# A minibinder against a bS18 alanine N-acetyltransferase

The target was the [ribosomal protein bS18]-alanine N-acetyltransferase of a Clostridiales bacterium. Its binding site comprised several strands and their adjoining loops, where hydrophobic side chains lay among many charged ones.

Target sequence: MIIREWKIADNEVIEALERECFKTPWTREMLDGSFTLNNFAGFIADENGSVAGYIGVIYDEWDGEILNVAVRESERKKGYGKALMQTALDFLKEKGKENVFLEVRRGNIVAQNLYFSLGFTKIGERKKYYENTEDAFVLGKKLR

Starting binder, 64 residues: RKYTFEDYLQMFAVAPTYLYGPGGVDLDPEWAKLFEERFEEKKEIMRKDGASEEEIEEFFKSLQ

Folding the sequences together gives this model.
Amino acid sequence: MIIREWKIADNEVIEALERECFKTPWTREMLDGSFTLNNFAGFIADENGSVAGYIGVIYDEWDGEILNVAVRESERKKGYGKALMQTALDFLKEKGKENVFLEVRRGNIVAQNLYFSLGFTKIGERKKYYENTEDAFVLGKKLR
Amino acid sequence: RKYTFEDYLQMFAVAPTYLYGPGGVDLDPEWAKLFEERFEEKKEIMRKDGASEEEIEEFFKSLQ
């Protein structure tokens, strides 16, 4: 397993993974558009030349946000999600960010437990955020 | 002015997403204080760039 930089050429595979992993996936246009930003960074879990998962982050002067983290269903429970998250957290910490935030479905207990194990805590919630039917927990972690 | 609307969207990407996104966010008090501080800092950046209070209000309203 290798974690490497997410590059625009990866977006064909990422688009397919988005459709596989999310009910409201990012479009190809949104994925390509991220690479025009100065404040976006992404990483890929590479298993022998195959994309097993990815993570995208955005940041401003003070803080960061995990936009998406996804692992191909057949590659889950092999530590890829944790490795991707740790890489993103290390990146944001190196950038000097104070905090990092993310949203997660209330019903996604597996992801929540991973984030709690990485030092995230629940800091709030959004009602009916996902598909206007499912609440989101807002999680935060101090990086410095 | 030095910054366009798109520049502000990128510069303020994290905290406005949490405060002024769809549905709003119910935050624990200590985090609500931090987000409020971020919001005031962002407004001050716009003021120093020459934005009026009306322009600042309309900008953040448009994010909701």

Binder helix 1 lay against the target's Ile58–Glu65 segment and Phe101. A short binder strand ran alongside target Ile123–Arg126, and helix 2 reached target Phe101 and Trp62. All structures and changes in binding described here were computed, and none was measured. Each round mutated the current lead, meaning the highest-ranked binder up to that point.

## The two helices and the short strand

Round 1 introduced Gln10Ser + Tyr18Phe + Glu41Ala + Lys42Leu and was predicted to strengthen binding. In helix 1, Phe18 kept the tyrosine's packing against target Phe101, Glu103 and Val138 and added Glu65, whereas Ser10 lost the glutamine's hydrogen bonds. Helix 2 gave up a hydrogen bond to target Trp62 and a salt bridge to Asp60. The phenyl ring may have fitted well, but no mutation could be credited alone. All four were carried forward.

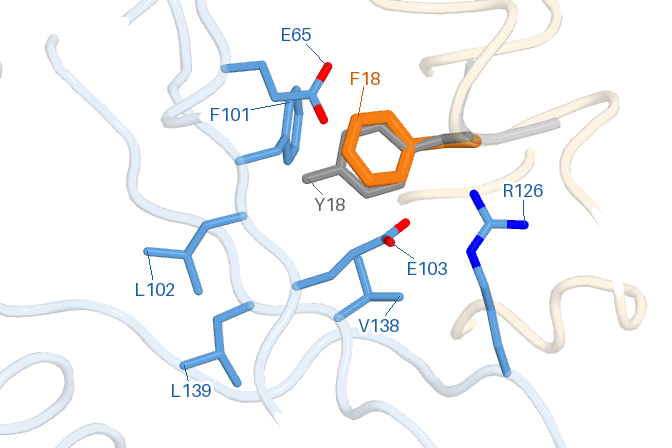
Tyr18Phe beside target Glu65, Phe101, Glu103 and Val138, with the old side chain in gray, the new one in orange and target residues in blue. Here and below, any dashes link polar atoms that lie close in one sampled model; only those that persist from model to model count as bonds in the text.

With Pro16Ala + Asp26Glu + Ala41Glu, round 2 ranked higher and became the current lead. The restored Glu41 regained its hydrogen bond to target Trp62. Binder Glu26 kept the backbone pairing with target Glu125, although their negative charges came close. Position 16 made no lasting contact, but removing proline may have eased helix 1, where Phe12 now rested on target Trp62 and the Ala15 backbone bonded to target Asp60.

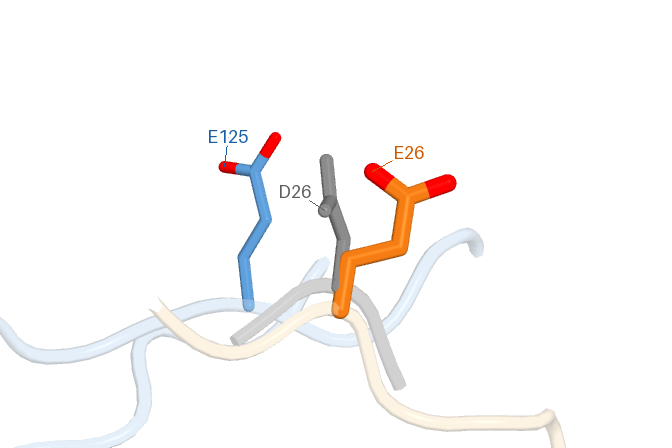
Asp26Glu next to target Glu125.

Ala13Lys, in round 3, scored below the current lead. The lysine packed against target Ile58, which alanine had only grazed, but binder Val14 lost that same partner and Phe12 left target Trp62. The longer side chain may have displaced its neighbours.

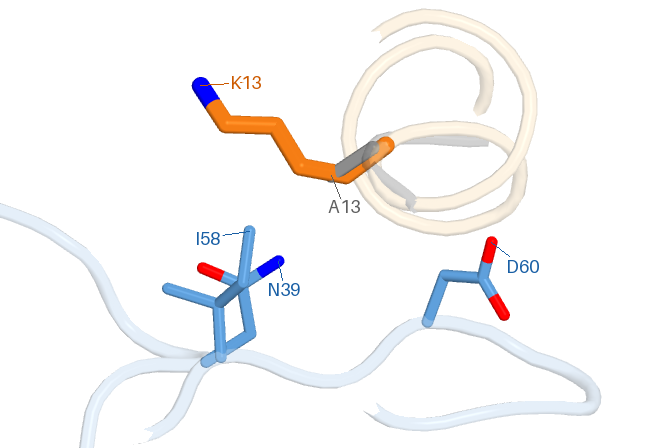
Ala13Lys with target Asn39, Ile58 and Asp60.

Round 4 combined Phe12Met + Val14Leu + Trp31Phe, and predicted affinity decreased sharply. Binder Val14 had occupied a pocket formed by target Ile58, Tyr59, Asp60, Asp63, Gly64, Glu65 and Phe101, and leucine lost Tyr59 and Phe101. Binder Met12 only brushed target Trp62, while the smaller ring at 31 no longer reached target Asn99 or Lys142. Any of these losses could have contributed.

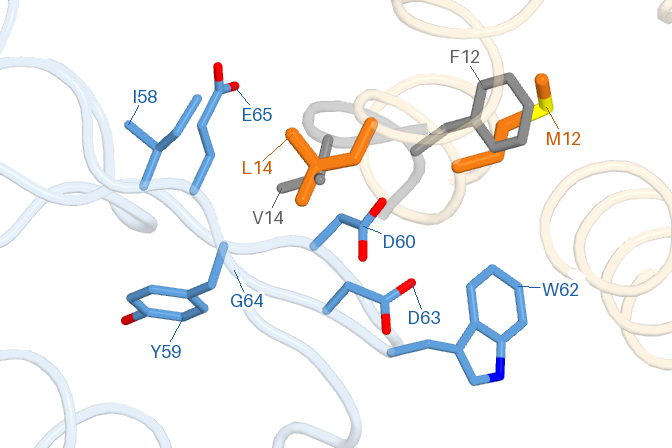
Val14Leu + Phe12Met against the target's Ile58–Glu65 segment.

Val14Lys + Leu27Phe + Glu41Leu ranked far lower in round 5. Binder Lys14 formed a salt bridge with target Glu65 but abandoned most of valine's packing, suggesting that charge pairing could not replace a close fit. The binder also lost contact between position 27 and target Val138, along with the hydrogen bond from position 41 to target Trp62.

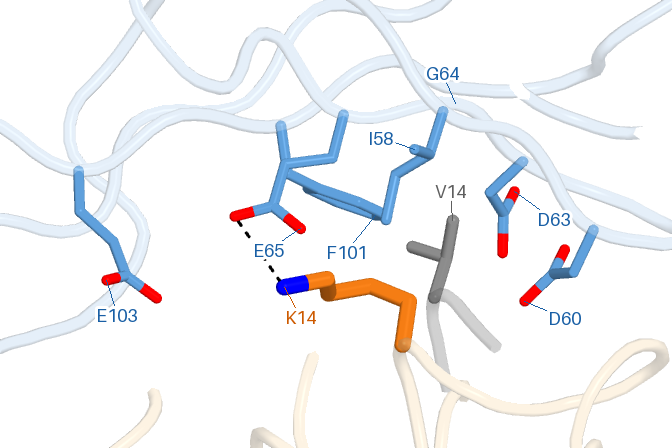
Val14Lys among target Asp60, Asp63, Glu65 and Phe101.

## The margins of the interface

Round 6 placed Asp7Phe in helix 1 and was predicted to weaken binding. Neither side chain engaged the target consistently, and the only new contact was between binder Met11 and target Glu61. The contacts did not explain the decline.

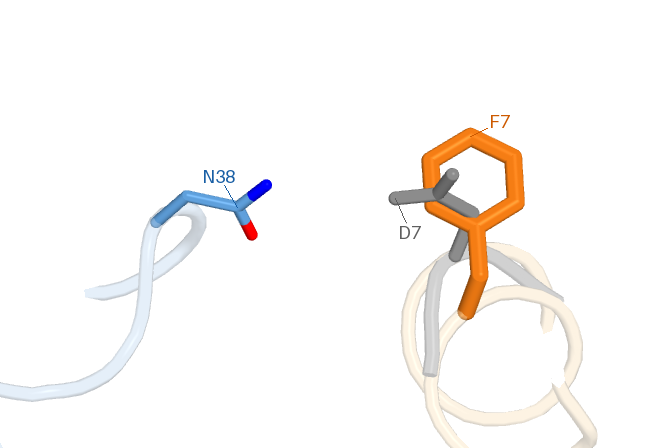
Asp7Phe near target Asn38.

Round 7 placed Phe39Lys in helix 2, scored above the current lead and replaced it. Neither residue held a contact with the target, although the backbone of binder Gly23 gained a hydrogen bond to that of target Lys127. Lysine may have suited solvent or the acidic site better, but the cause remained uncertain.

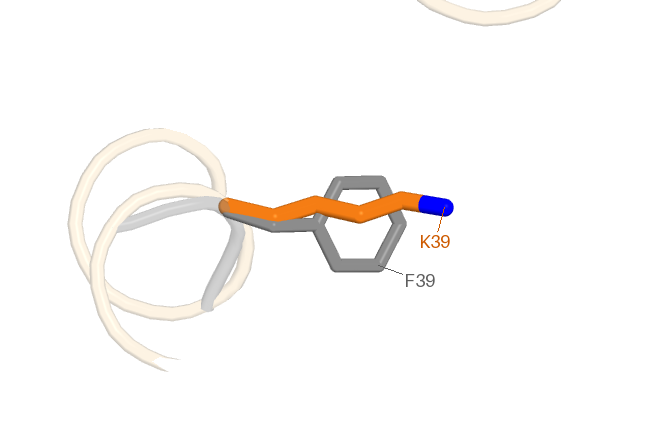
Phe39Lys, with no target residue near enough to be drawn.

## Helix 1, its loop and the target's strands

Thr17Asn + Phe18Tyr + Lys33Arg + Leu34Phe left predicted affinity essentially unchanged in round 8 and was not adopted. Binder Asn17 and Tyr18 both added hydrogen bonds to target Glu65 and Glu103, and binder Phe34 settled against target Phe101. Meanwhile, binder Leu27 and Trp31 lost target Val138 and Lys142, respectively. The new polar bonds may only have repaid these losses and the cost of displacing water.

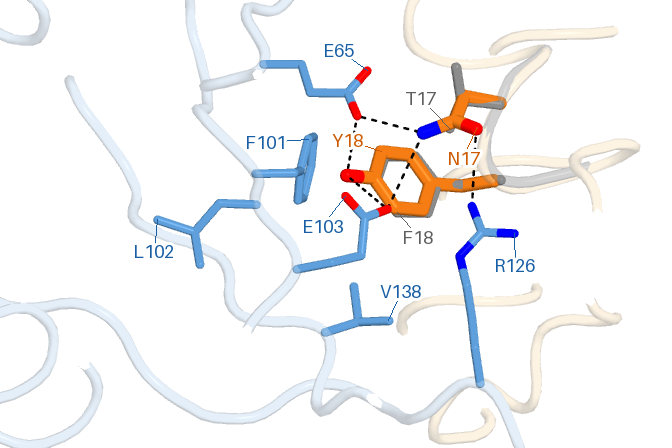
Phe18Tyr + Thr17Asn with target Glu65, Phe101, Glu103 and Arg126.

In round 9, with Asp7Ser + Ser10Asn + Phe18His + Leu27Phe, the modelled interface deteriorated. Binder His18 hydrogen-bonded to target Glu65 but retained only Phe101 among the phenylalanine's packing partners. Binder Ser10 had by now formed hydrogen bonds to target Asn38 and Asn39, and asparagine lost both. Position 27 kept its partners, so the helix 1 changes seemed the likelier cause.

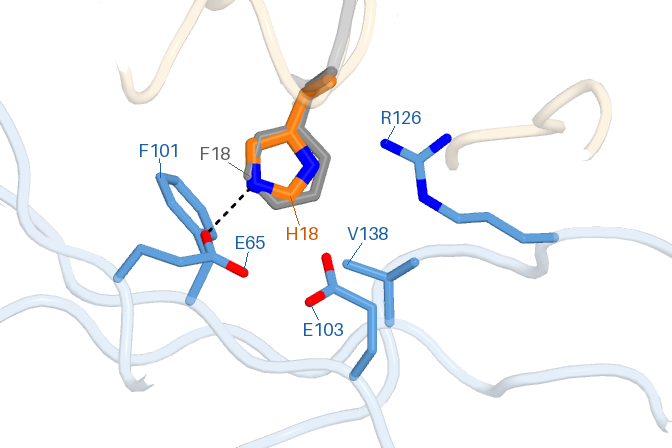
Phe18His facing target Glu65, Phe101, Glu103 and Val138.

Val14Ile + Thr17Ser + Asp28Met ranked about level with the current lead in round 10 and was set aside. Isoleucine, β-branched like valine, preserved all the pocket contacts except target Ile58, which suggested a compatible shape. Binder Ser17 added a side-chain hydrogen bond to target Arg126, and binder Met28 kept the backbone pairing with target Ile123.

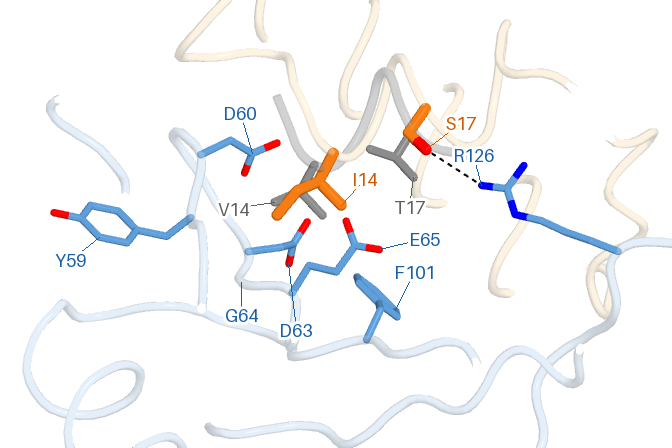
Val14Ile + Thr17Ser with target Tyr59, Asp60, Glu65, Phe101 and Arg126.

Round 11 tested Pro22Glu, which made no appreciable difference to predicted binding and was not kept. Both loop residues bonded to target Arg126 through the backbone, and the glutamate formed no salt bridge despite the nearby positive charge.

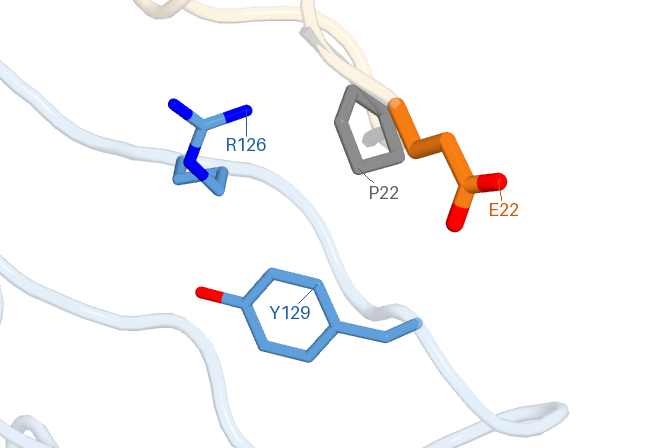
Pro22Glu near target Arg126 and Tyr129.

## The Phe101 surface and acidic loop of the target

Ser10Lys + Phe18Leu + Gly23Asp + Arg38Thr ranked lower in round 12. Binder Leu18 packed against target Phe101 alone, and threonine at 38 in helix 2 could not replace arginine's salt bridges to target Asp63 and Glu98. Binder positions 10 and 23 also lost their hydrogen bonds, so the penalty may have been widely shared.

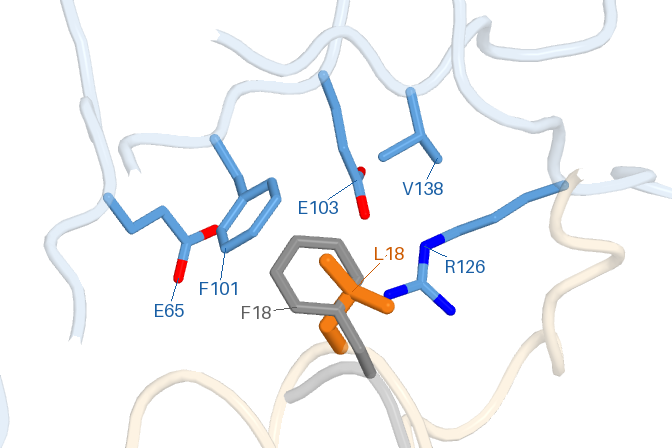
Phe18Leu with target Glu65, Phe101, Glu103, Arg126 and Val138.

Round 13 introduced Phe12Tyr + Phe18Asp + Leu27Met + Arg38Ile and scored far below the current lead. The binder could not be placed reliably, so its new contacts were unknown. In the earlier arrangement, Asp18 would have faced target Glu65 and Glu103, making repulsion plausible, and the salt bridges from binder Arg38 would have been absent.

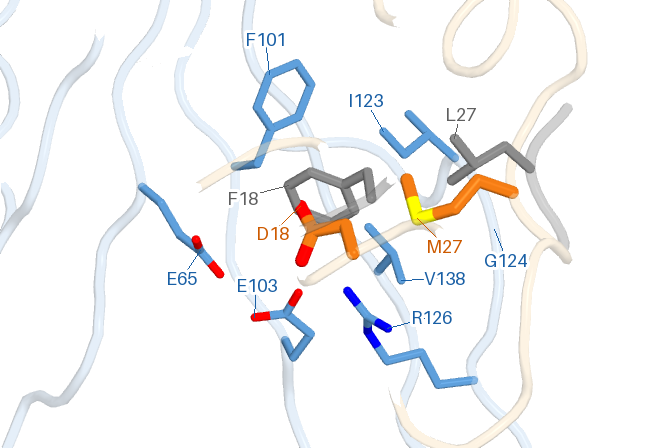
Phe18Asp + Leu27Met laid onto the earlier design's pose, near target Glu65, Phe101, Glu103, Ile123 and Val138.

Ser10Tyr + Phe12Trp + Val14Phe + Ala15Val, in round 14, was predicted to weaken binding greatly. All four mutations enlarged helix 1 side chains. Binder Phe14 stayed at the pocket but lost target Phe101, binder Trp12 left target Trp62, and positions 10 and 15 lost their hydrogen bonds. The added bulk probably prevented the helix from seating as before.

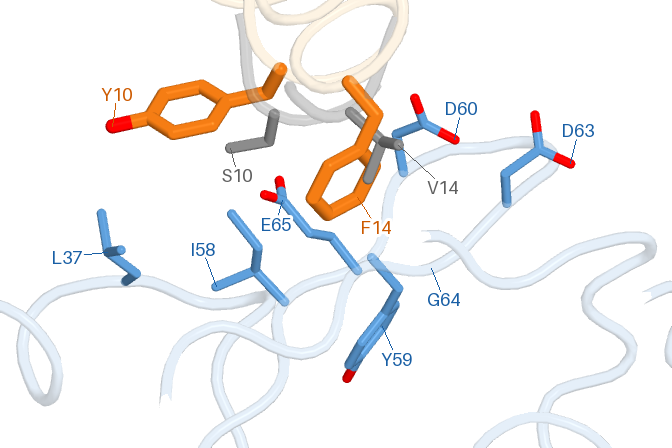
Val14Phe + Ser10Tyr with target Leu37 and residues of the Ile58–Glu65 segment.

With Met11Leu + Ala13Gly + Phe18Leu + Arg38Leu in round 15, the modelled interface deteriorated markedly. Binder Leu18 reached target Phe101 and Val138 but neither Glu65 nor Glu103. Binder Leu38 still lay on target Trp62 but lacked the salt bridges, while position 11 kept its backbone bond to target Glu61. Glycine may also have loosened helix 1.

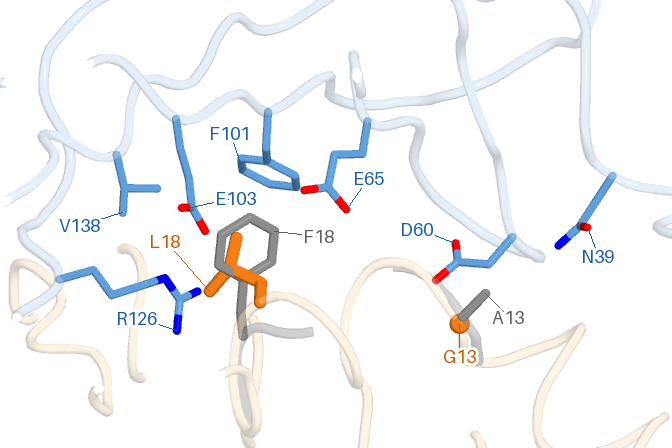
Phe18Leu + Ala13Gly with target Asn39, Asp60, Glu65, Phe101 and Val138.

Round 16 made the single mutation Ala15Lys, and predicted affinity decreased. Lysine formed salt bridges with target Asp60 and Asp63, but the backbone bond to Asp60 disappeared. Binder Phe12, Gly23 and Val25 also lost contacts, suggesting that the new charge pairs came at the expense of the overall fit.

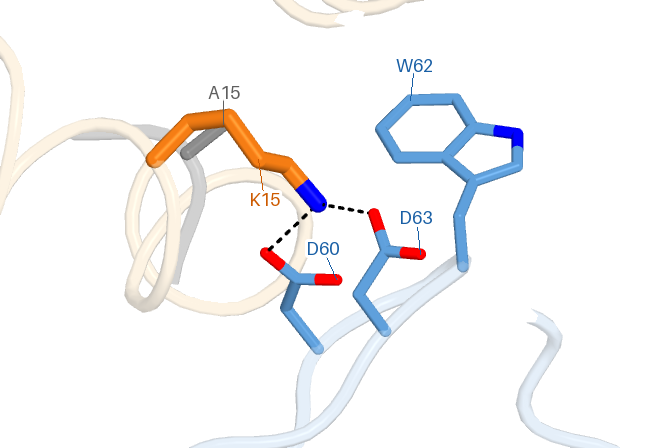
Ala15Lys beside target Asp60, Trp62 and Asp63.

Met11Ala + Asp28Glu + Ile45Leu scored below the current lead in round 17. Binder positions 11 and 28 retained their backbone bonds, and Leu45 gained packing against target Glu61. Binder Leu42 now met target Trp62 while Phe12 lost it, which offered only a partial explanation.

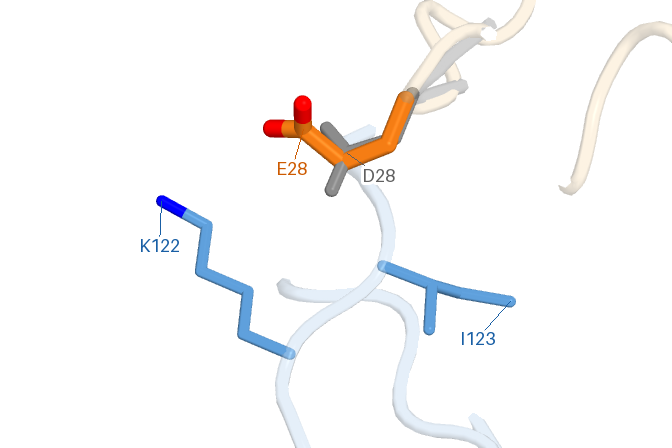
Asp28Glu beside target Lys122 and Ile123.

## What the target wants from a binder

The best design was the lead from round 7, which ranked far above the starting binder and had a confidently predicted interface. It carried Gln10Ser + Pro16Ala + Tyr18Phe + Asp26Glu + Phe39Lys + Lys42Leu.

Final sequence: RKYTFEDYLSMFAVAATFLYGPGGVELDPEWAKLFEERKEELKEIMRKDGASEEEIEEFFKSLQ

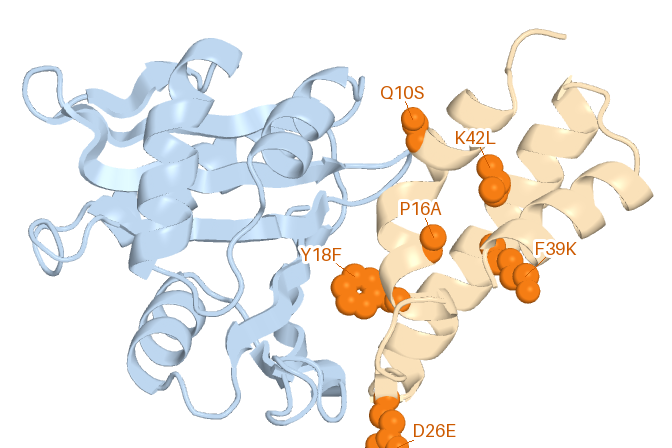
The final complex, with the target in pale blue, the binder in pale orange and side chains that differ from the start as orange spheres.

The predictions favoured a compact, β-branched side chain at binder position 14, in the pocket beside target Phe101, and a six-membered aromatic ring at 18, spanning target Glu65, Phe101, Glu103 and Val138. Valine and phenylalanine filled these roles, and isoleucine and tyrosine were tolerated. Every other replacement ranked lower, though always in combination with further mutations.

Around these anchors, the favoured design kept Trp31 against target Phe101 and Ile123, and placed Phe12, Arg38 and Glu41 on target Trp62. Binder Arg38 also bridged target Asp63 and Glu98, although its contribution was never separated from that of binder Phe18. Binder positions 22, 26 and 28 hydrogen-bonded through the backbone and appeared more tolerant of side-chain changes.

The predictions also favoured small residues at binder positions 10, 13 and 15, aspartate over phenylalanine at 7, and lysine over phenylalanine at 39. They argued against crowding helix 1, placing charges at its two anchors, or adding salt bridges and hydrogen bonds at the cost of existing packing.